The target is a PAAR domain-containing protein from Paraburkholderia.

Target sequence: MSIRYDICNGDTTTAGGLVIATSTRDTLQHRAVAYEGDLVRCAKCNSTGKIVCNGAGARDRGPDGRMSALSGDWCVCNCSEPPRLIALQDRSGTHA

Starting minibinder sequence: DMMEKFYKILKELMDEFGLIEKGVRLFKIYPPLIDPKSGKPIYRFAFLKRRKDGTIKFLIIEVLEDEDVNEEEYGNELKSLIQ

The two are predicted to dock like this:
Amino acid sequence: MSIRYDICNGDTTTAGGLVIATSTRDTLQHRAVAYEGDLVRCAKCNSTGKIVCNGAGARDRGPDGRMSALSGDWCVCNCSEPPRLIALQDRSGTHA
Amino acid sequence: DMMEKFYKILKELMDEFGLIEKGVRLFKIYPPLIDPKSGKPIYRFAFLKRRKDGTIKFLIIEVLEDEDVNEEEYGNELKSLIQ
Repeated sequence: MSIRYDICNGDTTTAGGLVIATSTRDTLQHRAVAYEGDLVRCAKCNSTGKIVCNGAGARDRGPDGRMSALSGDWCVCNCSEPPRLIALQDRSGTHA
Repeated sequence: DMMEKFYKILKELMDEFGLIEKGVRLFKIYPPLIDPKSGKPIYRFAFLKRRKDGTIKFLIIEVLEDEDVNEEEYGNELKSLIQ
């Protein structure tokens, strides 16, 4: 049994990155909800990466059809091993 | 009493947006916590919806006793359960 939390603008990564989500329609506690393809500024490798969904299971989709990001998704950047997304909230998510 | 007030507000929002018919349930009401910054109670309500693939989407709404209830914000968060 596992819990994966929704990812929002301002959340982090295992490499100290910063998730950049700009949706104005889909928010959680005043922060934009992040989707696959949203940008992540990765300070460790000094590059801008993007969110790539990791793992099986159903995903919510935004109005443009992109899958919602969850904790543990990849930040695909110039790091040799992709950092993982870390949610800064534990109130909203999916329980497998 | 404040717990009951917030419960009624959240239930009315669920009815207004038809969330009950879409399978959203109030799963649990937690005992209040004390917000260390303000010293006031935080009331916590857990909602869930089982998706067709068997996974469960959940949302915990926290309401500080303080003041202005932002029903639009809570409504938007509740609607995310059927997204």

Every structure and effect described here comes from a computer prediction of the interface, not from measurement.

## Trial 1

Do L59Q and E62S compromise the binder's recognition of the target?

Result: No, predicted recognition is essentially unaffected, and the starting design remains the incumbent. On the binder's fourth strand, Leu59 only grazes target Leu28, Arg91 and Ser92, whereas Gln59 rests against Ser92. Shortening binder Glu62 to serine gives up most of its contact with target Arg91, while binder Arg51 gains a hydrogen bond to target Thr94. These gains and losses may cancel.

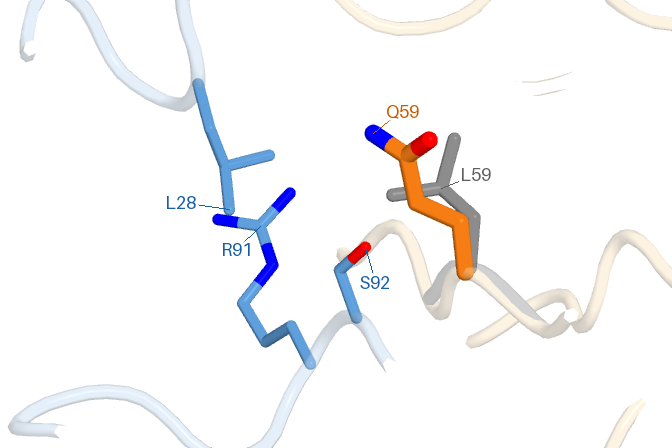
L59Q beside target Leu28, Arg91 and Ser92, with the old side chain gray, the new one orange and target residues blue. In every panel, a dashed line is a polar contact in that particular model; the text counts only contacts that most of the models share.

## Trial 2

After Q83N, does the binder bind more or less avidly?

Result: Apparently neither; modelled binding looks unchanged, and the change is not kept. The binder's terminal Gln83 brushes target Asp26, Asp60 and Arg61. The shorter Asn83 settles against target Asp60, to no evident benefit.

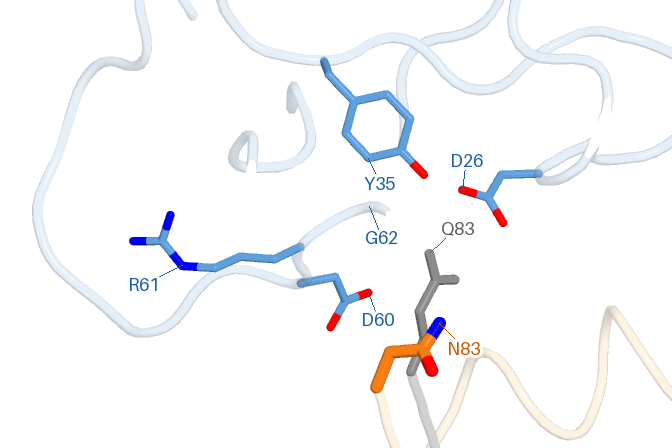
Q83N near target Asp26, Asp60 and Arg61.

## Trial 3

Are I56S and I60N likely to make the binder stickier?

Result: No, it is predicted to be less sticky, so the incumbent stays. Both positions keep their backbone hydrogen bonds, 56 with target His95 and 60 with target Arg91, and Asn60 adds another to Arg91. Binder Arg51 gains a bond to target Thr94, but binder Glu77 loses its bond to the backbone of target Gln29. Isoleucine favors strands, so the polar replacements may weaken this one, though their effects cannot be separated.

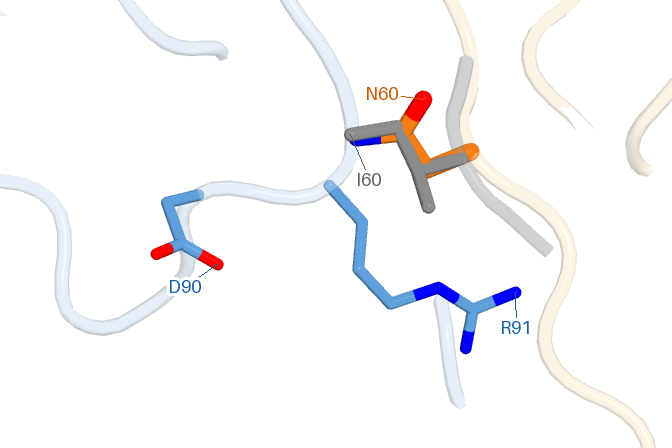
I60N beside target Asp90 and Arg91.

## Trial 4

How does a binder with D53F and Q83G compare with the incumbent?

Result: It is predicted to underperform and is set aside. Binder Asp53 hydrogen-bonds from a loop to the backbone of target Ala58. Phenylalanine's ring cannot do this and finds no lasting contact, and binder Arg51 also loses its bond to that backbone. Gly83 merely skims target Asp60. The lost bonds are a plausible cause, but neither change is isolated.

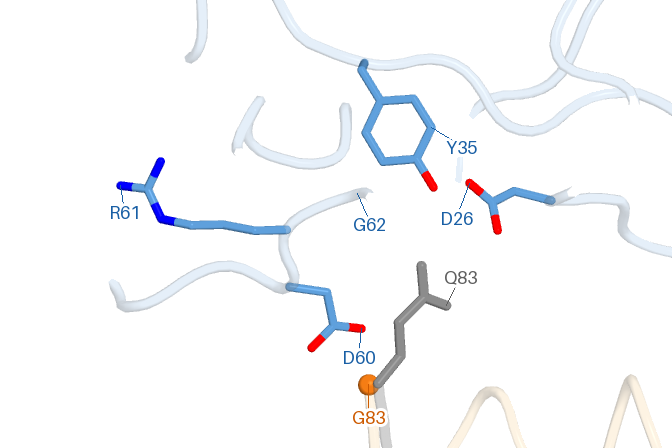
Q83G near target Asp26, Asp60 and Arg61.

## Trial 5

Does the binder bind the target better with I60S?

Result: No, predicted binding is far worse, and Ile60 stays. This isoleucine pairs its backbone with target Arg91 and also lies against that residue. With serine, the binder cannot be placed reliably. Serine has the same backbone groups, which suggests that side-chain bulk or strand preference matters here.

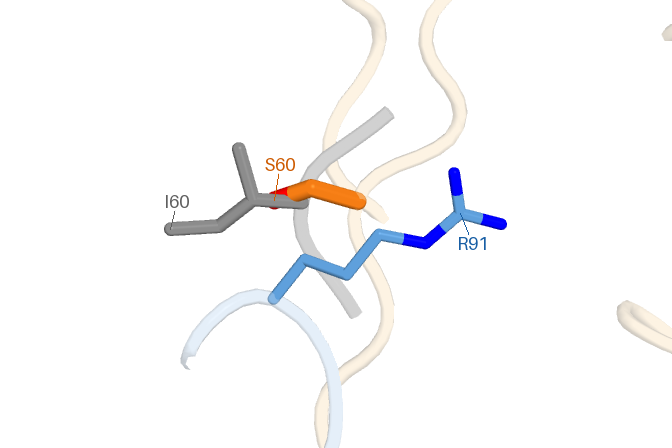
I60S beside target Arg91.

## Trial 6

Is binding impaired by K57H and Q83Y?

Result: Yes, computed binding is impaired, and both changes are dropped. Binder Lys57 forms a salt bridge with target Asp60, which the shorter, mostly neutral histidine is unlikely to maintain. Tyrosine adds bulk at the binder's lightly engaged end. The variant's placement is uncertain, and either change could be responsible.

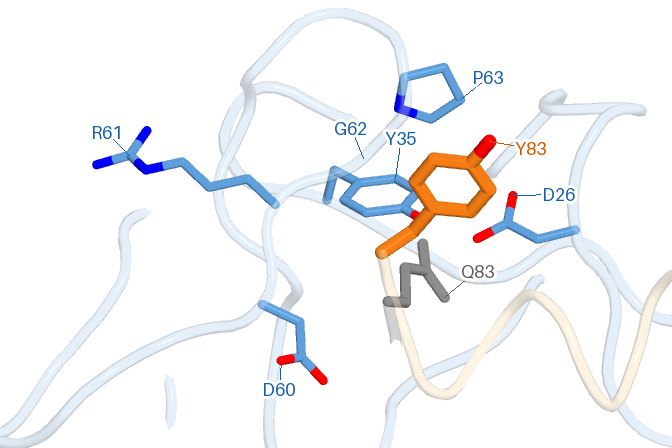
Q83Y near target Asp26, Tyr35, Asp60 and Arg61.

## Trial 7

Do D53N and I56K compromise recognition of the target?

Result: Yes, predicted recognition is compromised, and the incumbent holds. Binder Asp53 and Ile56 bond to the backbones of target Ala58 and His95, respectively. The replacements could in principle do likewise, but no dependable structure shows whether they do. Losing the loop's negative charge or the strand's branched side chain may be the cost.

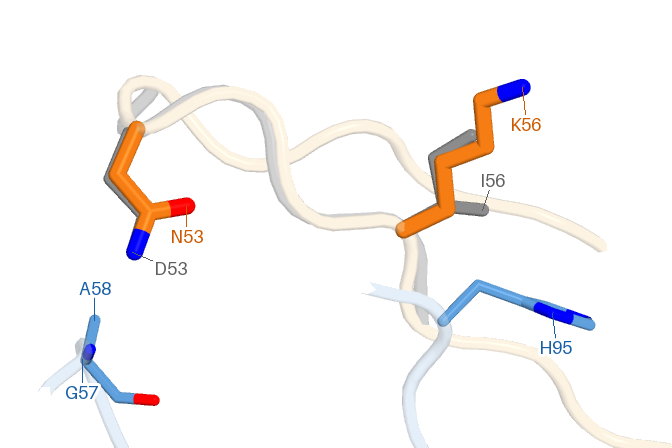
I56K and D53N with target Gly57, Ala58 and His95.

## Trial 8

After L26M, does the binder bind more or less avidly?

Result: More avidly, the prediction suggests, and this variant becomes the incumbent. Position 26 lies on the binder's first strand, where neither leucine nor methionine keeps in touch with the target. The contacts do not explain the gain.

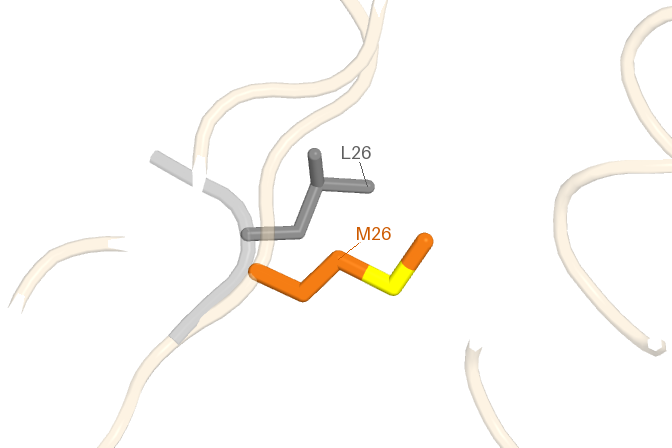
L26M, with no target residue close enough to draw.

## Trial 9

Is K57R likely to make the binder stickier?

Result: No, it is predicted to be far less sticky, and the change is not kept. In this incumbent, binder Lys57 forms salt bridges with target Asp6 and Asp60. Arginine preserves the positive charge, yet the variant yields no trustworthy complex. The contacts offer no clear reason.

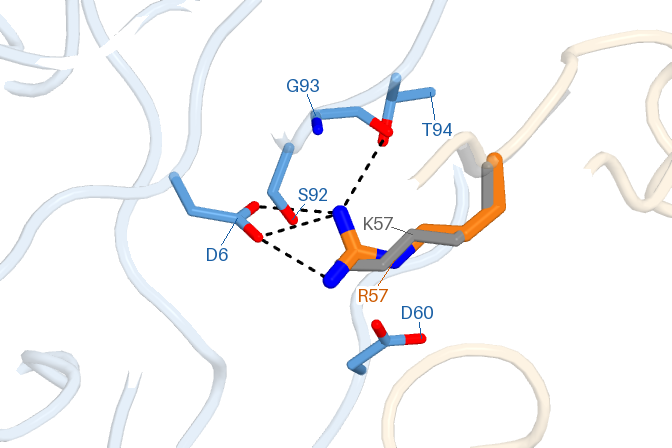
K57R among target Asp6, Asp60, Ser92 and Gly93.

## Trial 10

How does a binder with E62Q and Q83N compare with the incumbent?

Result: It is predicted to outperform it, and both changes carry forward alongside Met26. Binder Gln62 still leans on target Arg91 but gives up the salt bridge that Glu62 makes there, so that charge pair seems dispensable. Asn83 turns a glancing contact with target Asp60 into closer packing. Q83N alone is neutral in the starting design, but neither change is tested separately in this one.

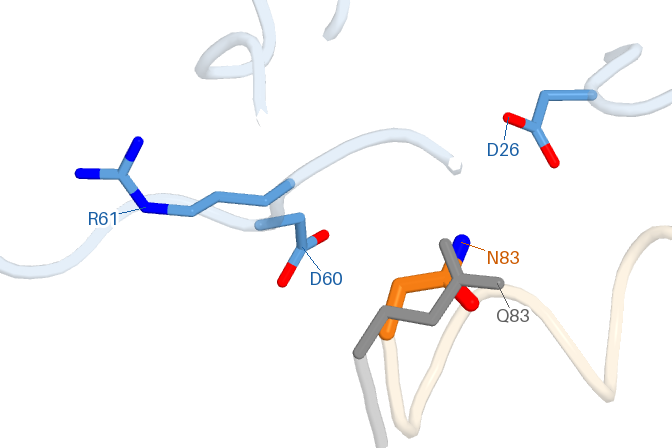
Q83N with target Asp26, Asp60 and Arg61.

## Trial 11

Does the binder bind the target better with I56Y and E77F?

Result: No, modelled binding is far worse, and neither change is kept. Glu77, on the binder's second helix, lies against target Leu28 and hydrogen-bonds to the backbone of target Gln29, a bond phenylalanine's ring cannot make. Tyr56 adds bulk where the binder pairs with target His95. Either could hurt, and the new contacts are too uncertain to interpret.

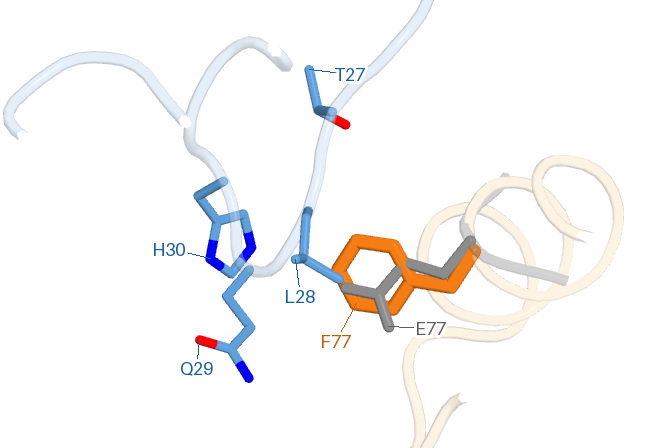
E77F overlaid on the earlier design's pose, near target Leu28, Gln29 and His30.

## Trial 12

Is binding impaired by F58M and L59V?

Result: Yes, predicted binding is severely impaired, so the incumbent stands. Binder Phe58 nestles against target Ile3, Tyr5 and the stretch from Arg91 to Thr94, pairing its backbone with Gly93, while binder Leu59 hardly reaches the target. Flexible methionine may cover this partly hydrophobic patch less well than a flat ring. However, the variant has no reliable placement, and Val59 may contribute.

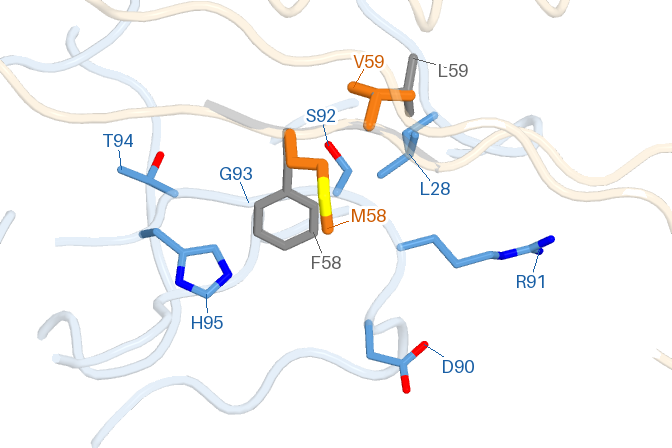
F58M and L59V overlaid on the earlier design's pose, with target Leu28 and Asp90 through His95.

## Trial 13

Does K57R compromise recognition now that the binder carries Gln62 and Asn83?

Result: No, predicted recognition improves, and Arg57 joins the incumbent. Here Lys57 bridges only to target Asp60. Arg57 forms salt bridges with target Asp6 and Asp60, and hydrogen-bonds to target Ser92 and the Gly93 backbone. Binder Arg51 also comes to rest against target Arg59. Arginine's broad, charged tip can serve several partners at once, but the opposite outcome in trial 9 suggests that the benefit depends on the surrounding sequence, or that the prediction is variable.

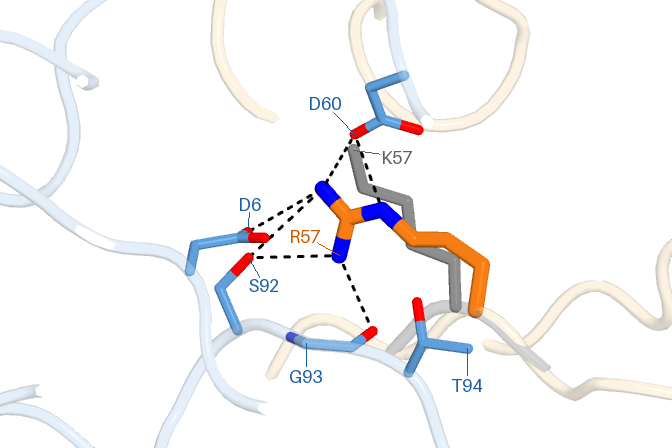
K57R with target Asp6, Asp60, Ser92 and Gly93.

## Trial 14

After I9T and N70D, does the binder bind more or less avidly?

Result: Apparently neither; computed binding is about the same, and the incumbent stays. Binder position 9 sits in the first helix and position 70 in a loop. Neither engages the target consistently before or after the change.

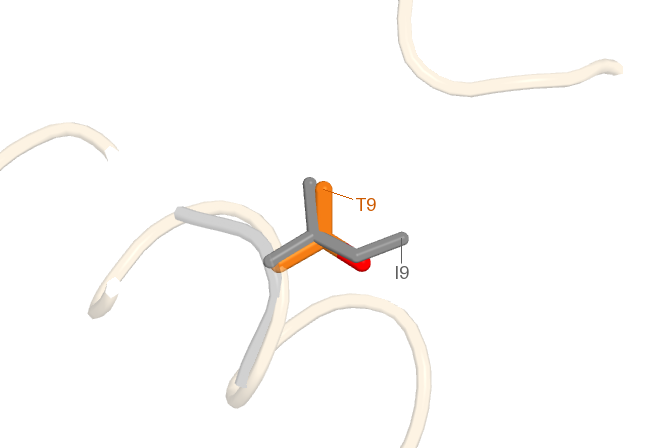
I9T, with no target residue near enough to show.

## Trial 15

Are V63A and N70D likely to make the binder stickier?

Result: Yes, it is predicted to be stickier, and both changes are kept. Neither position 63, on the binder's fourth strand, nor position 70 makes lasting target contact in either design, so the contacts leave the gain unexplained. Trial 14 hints that N70D is not enough, but neither change is tested alone.

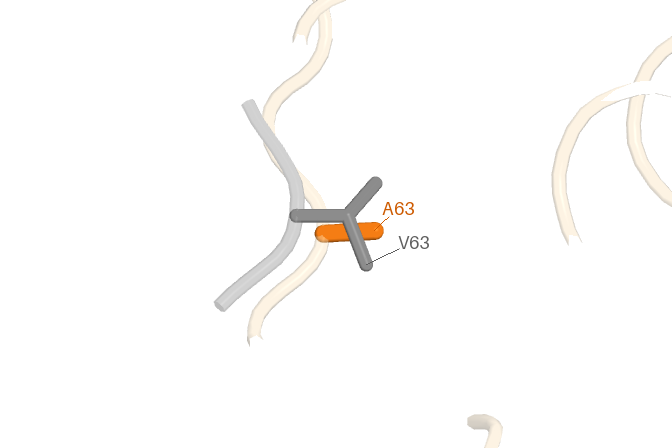
V63A, with no target residue close enough to draw.

## Trial 16

How does a binder with R51E and F58Y compare with the incumbent?

Result: It is predicted to underperform by a wide margin and is discarded. Arg51, on the binder's third strand, bridges to target Asp60, lies along Ala58 and Arg59, and hydrogen-bonds to Thr94 and the Ala58 backbone. Glutamate may repel target Asp60, while Tyr58 adds a hydroxyl to a closely surrounded ring. No dependable complex emerges, and the two effects cannot be separated.

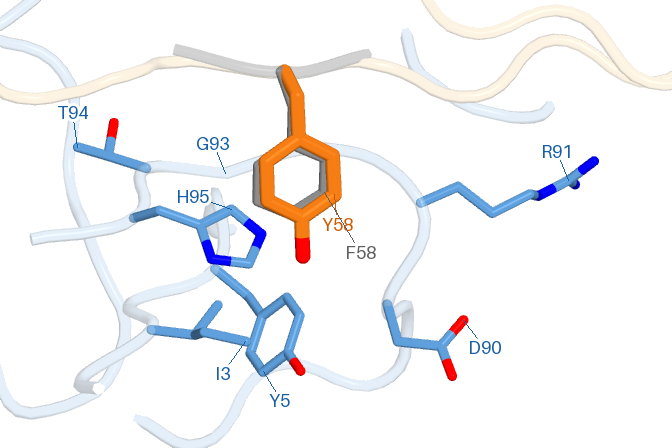
F58Y overlaid on the earlier design's pose, near target Ile3, Tyr5, Arg91 and Gly93.

## Trial 17

Does the binder bind the target better with R57G and L59N?

Result: No, predicted binding is far worse, and the incumbent remains. Glycine has no side chain to replace binder Arg57's links to target Asp6, Asp60, Ser92 and Gly93. Leu59 has little target contact to lose, but both glycine and asparagine tend to weaken strands. Either effect may matter, since the variant cannot be positioned with confidence.

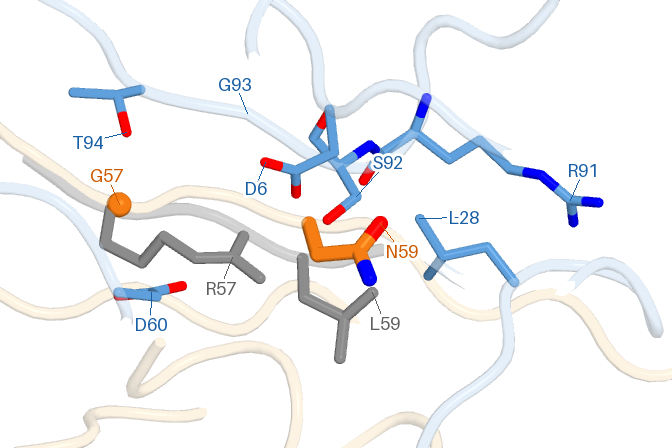
R57G and L59N overlaid on the earlier design's pose, with target Asp6, Leu28, Asp60 and Ser92.

## What the predictions favor

The best design carries L26M, K57R, E62Q, V63A, N70D and Q83N. It is predicted to bind far better than the start, with a confidently modelled interface.

Final sequence: DMMEKFYKILKELMDEFGLIEKGVRMFKIYPPLIDPKSGKPIYRFAFLKRRKDGTIRFLIIQALEDEDVDEEEYGNELKSLIN

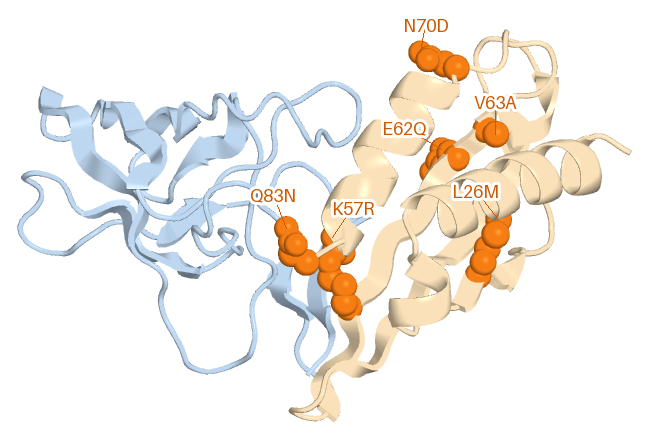
The final complex, with the target pale blue, the binder pale orange and side chains that differ from the start as orange spheres.

The predictions favor a binder strand whose positions 56, 58 and 60 pair backbone to backbone with target His95, Gly93 and Arg91. The preferred side chains are isoleucine at 56 and 60, with Phe58 between them covering target Ile3 and Tyr5. Positive charges at binder positions 51 and 57 meet target Asp60, and Arg57 also reaches target Asp6, although arginine beats lysine in only one of the two designs tested.

Around this core, binder Asp53, Glu73 and Glu77 hydrogen-bond to target Ala58, His30 and Gln29, respectively. Neutral amides suit binder positions 62 and 83, beside target Arg91 and Arg61.

The clearest thing to avoid is serine at binder position 60. On the weaker evidence of paired changes, the predictions also disfavor removing the positive charge at 51 or 57 and replacing binder Asp53, Ile56, Phe58 or Glu77.